Designing a minibinder against the CWC23 J domain

The target was the J domain of the pre-mRNA-splicing factor CWC23 from Kluyveromyces lactis.

Target sequence: DLYRILHIHVNDNEHLNSVTPTLINKQFRKLSLTLHPDKSNESDLNITRDRWDNLQSAYRILSEHKKEYDIWY

Starting binder: SAEEAETRRLAAEYKVLMPEFQQAQANLQAAGEEAEANPERAEELQKRVAEKIATLLRIGNQRSDILGRVSERGQRLFLRLISQ

In silico complex, binder last:
Amino acid sequence: DLYRILHIHVNDNEHLNSVTPTLINKQFRKLSLTLHPDKSNESDLNITRDRWDNLQSAYRILSEHKKEYDIWY
Amino acid sequence: SAEEAETRRLAAEYKVLMPEFQQAQANLQAAGEEAEANPERAEELQKRVAEKIATLLRIGNQRSDILGRVSERGQRLFLRLISQ
């Protein structure tokens, strides 16, 4: 659930259509601040890489392909 | 060993990206704060936010690529080297 990765709570189809590029950008910015593998207590590089990859994928899909993604939401 | 040499090379590459990623985050934070403080200029300022996000994505993907190339056995050495 890509909206969950961006911490966007979607309850129904009407809320889904109200999710804007501004909100997507804002959530990506906020969450990217938590991605410091060199300053984390996390010692597993795979977890750090996966968090970035998931965040980046959610951002790109919802920014560039939201219409297609929402068909199957 | 060849594996150790590769790990050191990857750590050196990663360390170059560390300050660049931090700067990109700071630039994005500043752009976001300016956009929030000036809602009358939202269209212009959100475009700048998107530009800073694109930069952060590029650097973040370079970091992610390096992390994926570190072998399981090399992870401890890598973490030690980038903490210096």

All structures and binding effects described here were computed, and none was measured.

The first mutant combined I53→N and N61→F in the binder's second helix, and computed binding went down. I53 had rested against target N25, F28 and Y59, while N61 had hydrogen-bonded to target W52. The mutant could not be placed reliably, and either the lost hydrophobic packing or the lost bond may have been responsible.

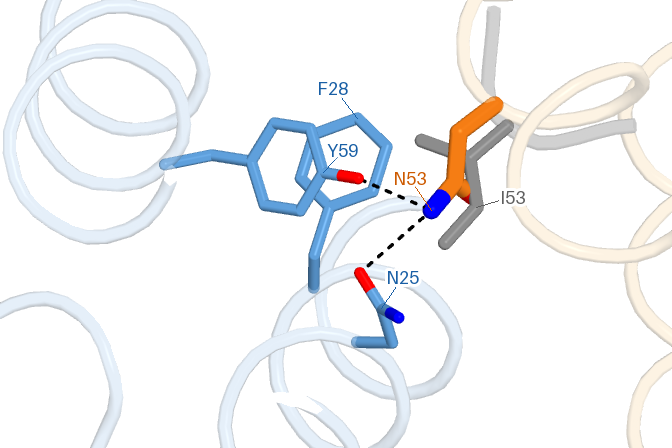
I53→N beside target N25, F28 and Y59, with the old side chain in gray, the new one in orange and target residues in blue. In every panel, a dashed line is a polar contact in that particular model; the text follows the consensus of the predictions, so the two can differ.

L56→I, also in helix 2, left predicted binding about the same. Leucine had only grazed target F28, S32 and W52. Isoleucine sat more firmly against the two rings, but binder Q29 lost its hydrogen bond to target R29, perhaps cancelling the gain. The starting design was retained.

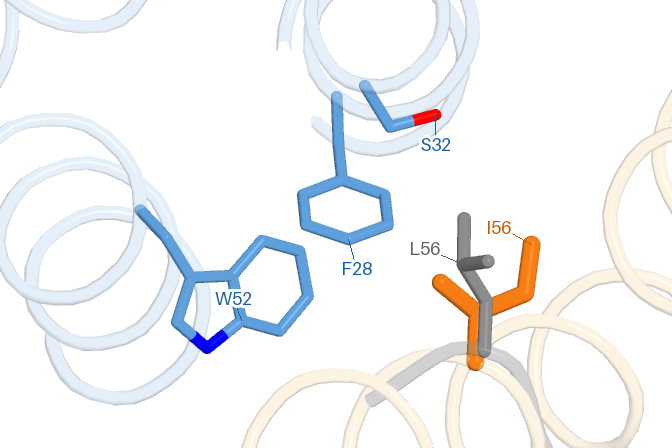
L56→I with target F28, S32 and W52.

Together, I53→T and L57→K were predicted to weaken binding greatly. L57 had lain against target F28, W52, Q56 and Y59, sharing a largely aromatic patch with I53. No dependable bound arrangement emerged, plausibly because a small polar side chain and a charged one cover such rings poorly.

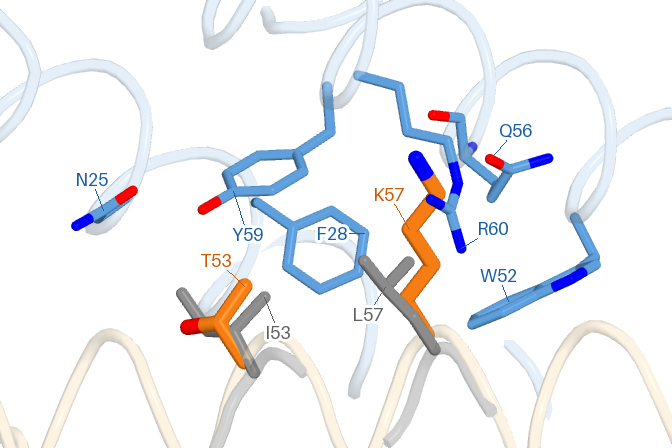
L57→K and I53→T, overlaid on the earlier pose, with target N25, F28, W52, Q56 and Y59.

Pairing L56→I with L79→E made the binder far less likely to bind, by the model. Its position on the target became uncertain. Since L56→I alone had been harmless, the likely cause was L79→E in helix 3, which put a charge where leucine had met the hydrophobic target L45.

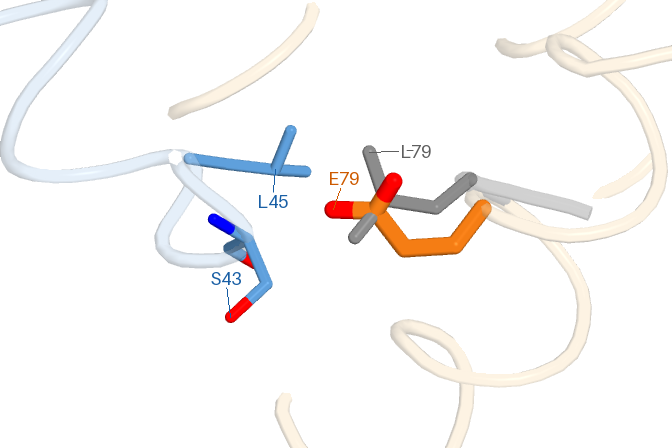
L79→E, overlaid on the earlier pose, near target S43 and L45.

With Q25→L in helix 1 and R63→L in helix 2, the modelled interaction got weaker. Q25 and R63 had hydrogen-bonded to the target backbone at S32 and L35, respectively, which leucine side chains cannot do. L25 leaned on target S32 and L33, while L63 found no lasting partner. The new packing apparently did not repay the lost bonds.

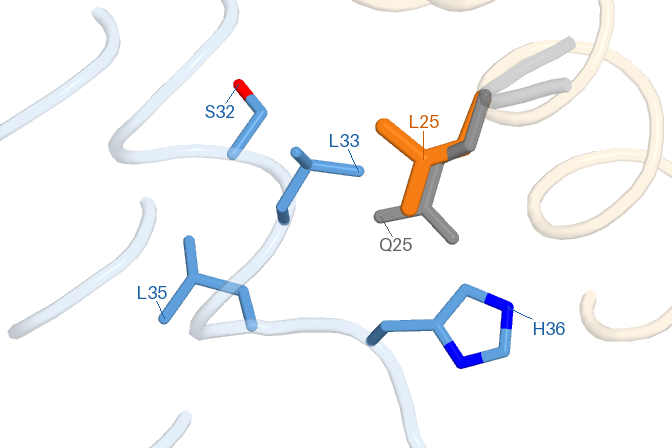
Q25→L among target S32, L33, L35 and H36.

The next mutant carried Q29→Y and I53→R, and computed binding fell sharply. One replacement removed the helix 1 glutamine that bonded to target R29, and the other brought a long, charged side chain to the aromatic patch. Without a trustworthy model of the complex, neither could be singled out.

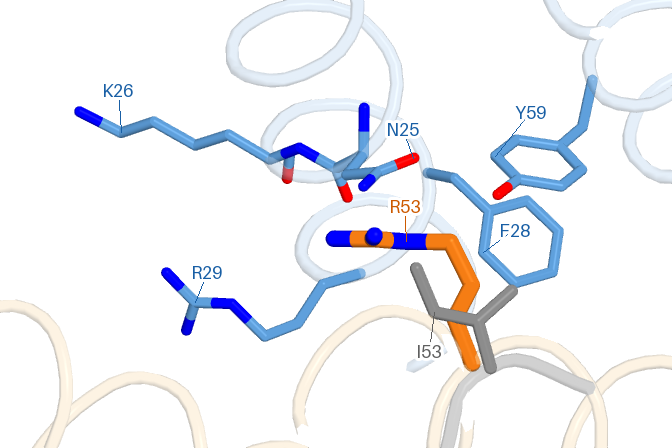
I53→R, overlaid on the earlier pose, with target N25, F28, R29 and Y59.

E6→R in helix 1 and Q75→S in helix 3 were predicted to strengthen binding, and this mutant became the best design so far. Position 6 made no stable target contact before or after, and S75 only brushed target L45, where Q75 had packed. Elsewhere, binder Q22 and L28 gained contacts with target H36 and F28, respectively, while binder I82 left target D38. These shifts did not clearly explain the gain.

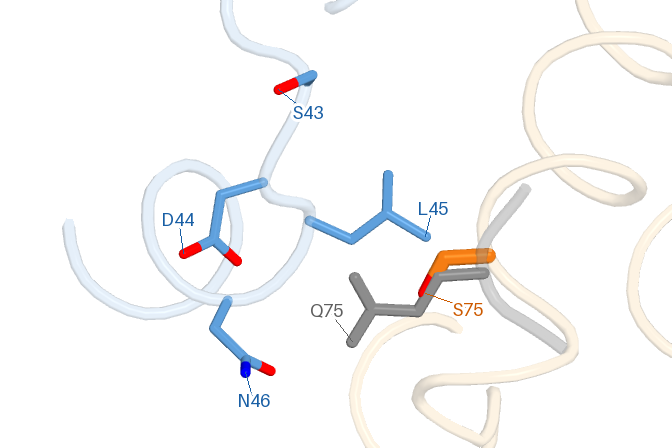
Q75→S near target S43, D44, L45 and N46.

On that new background, I53→L with S64→D made the modelled interaction much weaker. S64, in helix 2, had hydrogen-bonded to target D53, so an aspartate there would probably face a like charge. Leucine kept position 53 hydrophobic but changed its branching. The complex was too uncertain to separate the two effects.

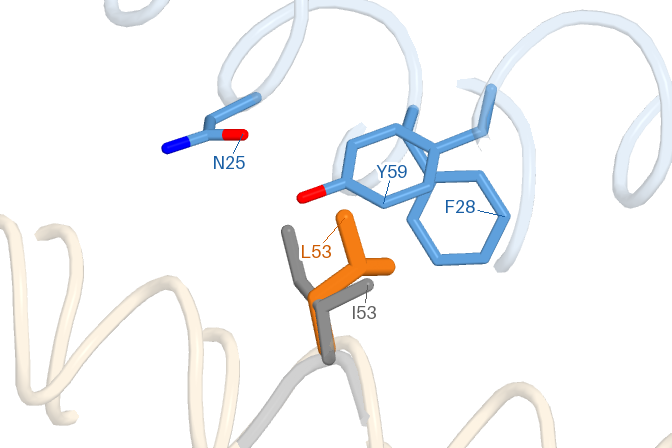
I53→L, overlaid on the earlier pose, with target N25, F28 and Y59.

After Q22→F and L57→Y, computed binding dropped steeply. F22 touched target H36, as glutamine had. Y57 kept target F28, Q56 and Y59 but lost W52, suggesting that a large, flat ring fitted this site less well than leucine.

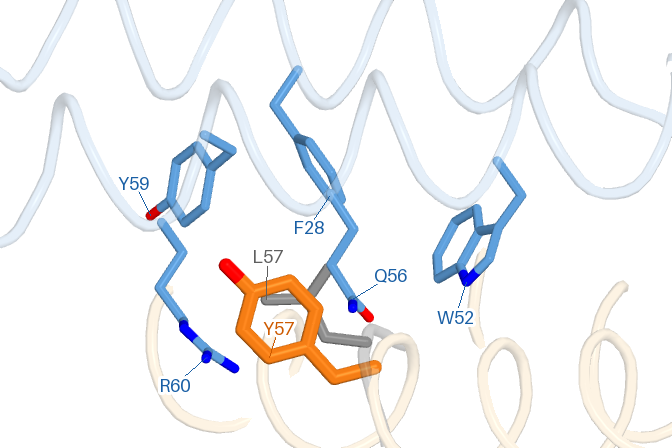
L57→Y with target F28, W52, Q56, Y59 and R60.

A mutant bearing N61→W and R63→L was much less likely to bind, by the model. W61 lay against target Q56 but gave up the hydrogen bond to target W52. Position 63 lost what was by then a faint contact with target L35 and P37, and the binder's loop residue V70 left target L45. The missing bond was one plausible cause among several.

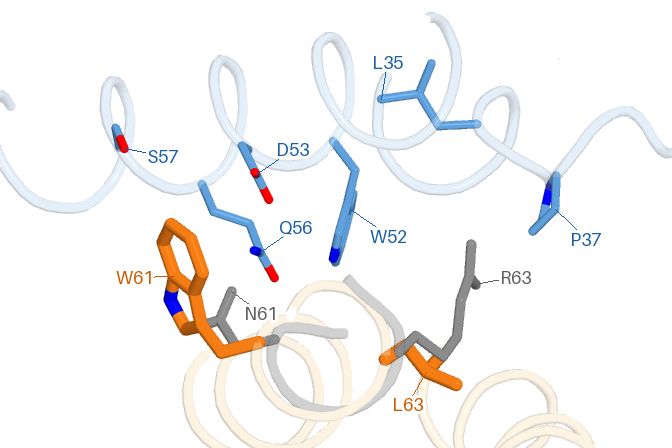
N61→W and R63→L with target L35, P37, W52, D53 and Q56.

Combining A50→Q with L57→Y was predicted to weaken binding greatly. Position 50 merely traded a glancing contact with target N25 for one with Y59. This time Y57 kept target W52 and Q56 but lost F28 and Y59, and binder V49 and I53 came away from target N25. In neither mutant did tyrosine reach all of leucine's partners.

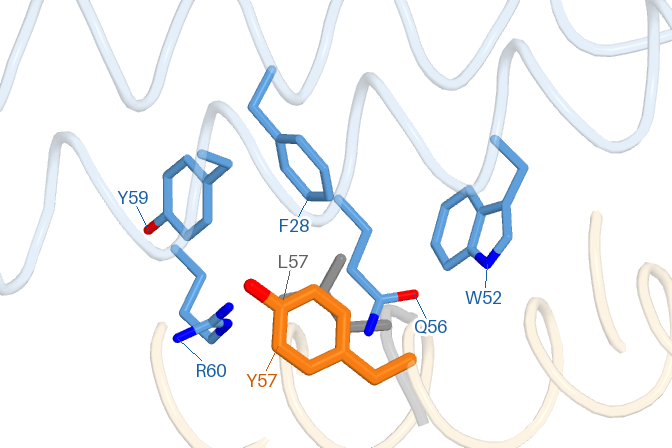
L57→Y beside target F28, W52, Q56, Y59 and R60.

With E36→D alone, computed binding went up, and the replacement was carried forward. Both acids formed a salt bridge from helix 1 to target R29. Aspartate is one carbon shorter and may have held that bridge with less flexibility or better geometry, though the contacts themselves showed no difference.

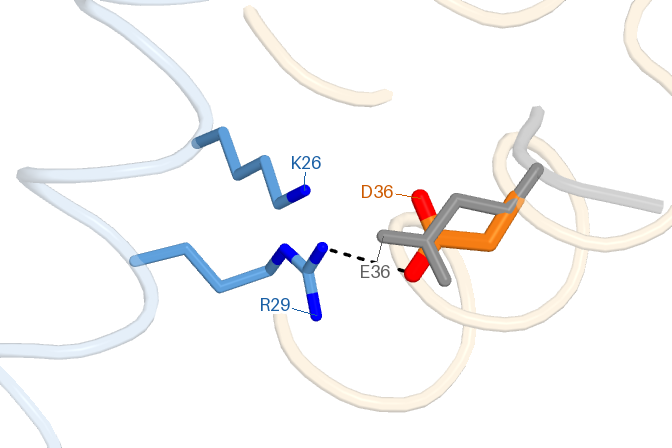
E36→D near target K26 and R29.

When G32→W and Q46→N were introduced, the modelled interaction got far weaker. G32, in helix 1, had scarcely reached target R29, whereas tryptophan spread across target N25, K26 and R29. Binder D36 lost its salt bridge, possibly because the ring crowded the arginine. In helix 2, the shorter N46 also loosened the contact with target T22.

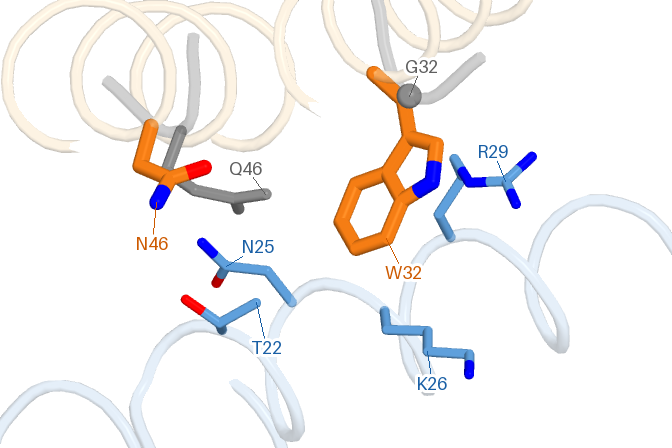
G32→W and Q46→N with target T22, N25, K26 and R29.

F21→L in helix 1 left computed binding essentially unchanged and was not kept. The side chain's contact moved from target W52 to P37, and binder Q25 exchanged its bond to the backbone of target S32 for another bond to that residue. This position seemed to accept either hydrophobic shape.

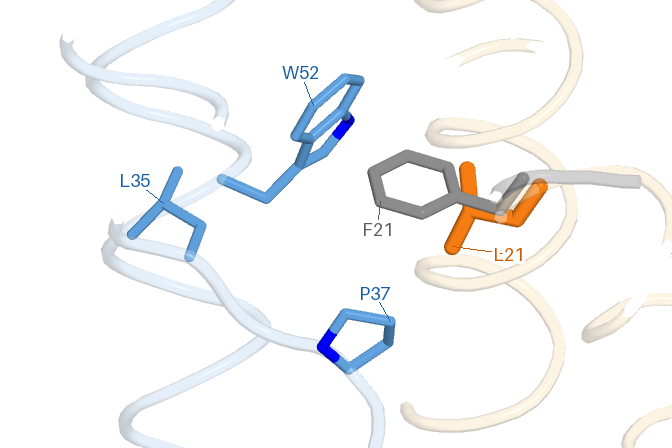
F21→L with target L35, P37 and W52.

Q22→R and A50→E made the modelled interaction stronger, and both joined the best design so far. In helix 1, a hydrogen bond from Q22 to target D38 became a salt bridge from R22. In helix 2, E50 hydrogen-bonded to target N25, which alanine had hardly reached, and binder Q46 gained a bond to the same residue. Either replacement, or both, could have supplied the gain.

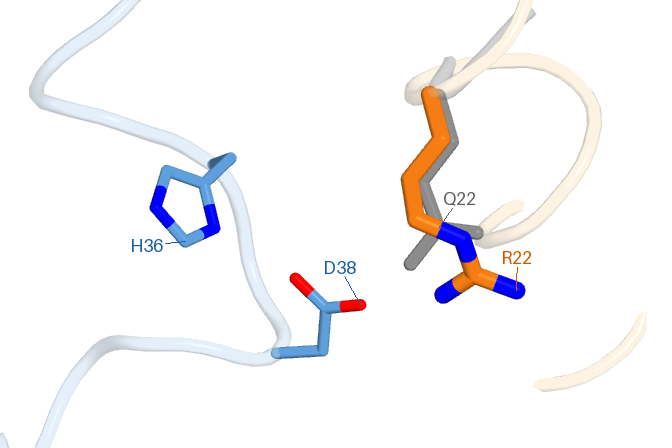
Q22→R beside target H36 and D38.

G32→Q with E50→Q sent computed binding far down. Q32 hydrogen-bonded to target R29, but binder D36 again lost its salt bridge to that arginine. Position 50 switched its bond from target N25 to Y59, and binder L28 and Q46 lost packing against target F28 and T22. The new bonds seemed to come at the expense of more useful contacts.

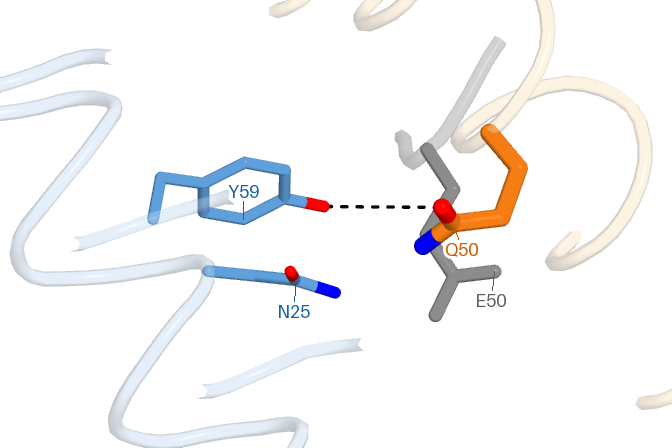
E50→Q with target N25 and Y59.

On its own, I53→S was predicted to weaken binding greatly. Serine still touched target F28 and Y59 and even hydrogen-bonded to the latter, but it lost target N25. Binder F21, Q29 and Q46 also lost contacts, suggesting that isoleucine's hydrophobic bulk helped seat both helices.

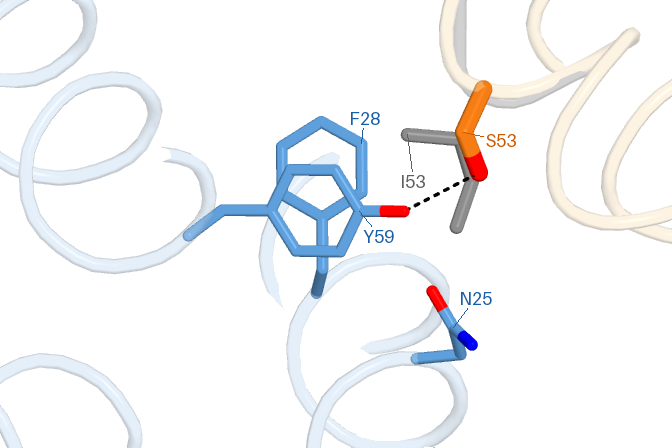
I53→S with target N25, F28 and Y59.

With E33→G and L57→I, the modelled interaction stayed about level, and neither replacement was adopted. Position 33 only skimmed target R29 in either form. Unlike tyrosine, isoleucine at 57 kept target F28, W52, Q56 and Y59, consistent with a site suited to a medium-sized aliphatic side chain.

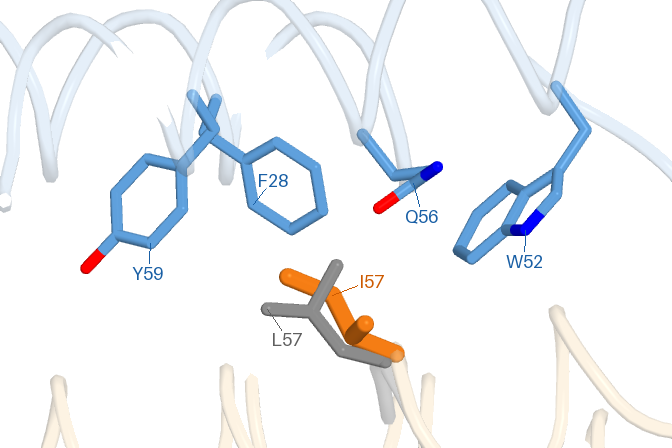
L57→I with target F28, W52, Q56 and Y59.

The best design overall carried E6→R, Q22→R, E36→D, A50→E and Q75→S. It was predicted to bind far more strongly than the starting design, and its interface was modelled with confidence.

Final binder: SAEEARTRRLAAEYKVLMPEFRQAQANLQAAGEEADANPERAEELQKRVEEKIATLLRIGNQRSDILGRVSERGSRLFLRLISQ

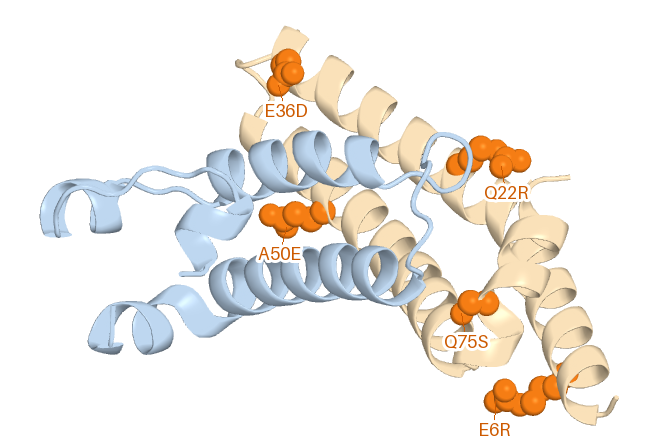
The final complex, with the target in pale blue, the binder in pale orange and side chains that differ from the start as orange spheres.

Taken together, the predictions favored aliphatic side chains from helix 2 against the target's aromatic patch of F28, W52 and Y59: isoleucine at binder position 53, and leucine or isoleucine at 56 and 57. A second hydrophobic contact joined binder V70, F78 and L79 to target L45. Around these, the predictions favored matched polar partners, most clearly binder D36 opposite target R29. Binder R22 opposite target D38 and binder E50 opposite target N25 were favored as a pair, as were binder R6 and S75, for less evident reasons. The best design also kept the hydrogen bonds from binder Q25, N61 and S64 to target S32, W52 and D53.

The predictions argued against serine at binder position 53 and an acid at 79. Less certainly, because the evidence came from paired replacements, they disfavored other polar residues at 53, lysine or tyrosine at 57, an acid at 64, hydrophobic substitutes at 25, 61 and 63, and large residues in place of G32, where glycine appeared to leave room for the salt bridge to target R29.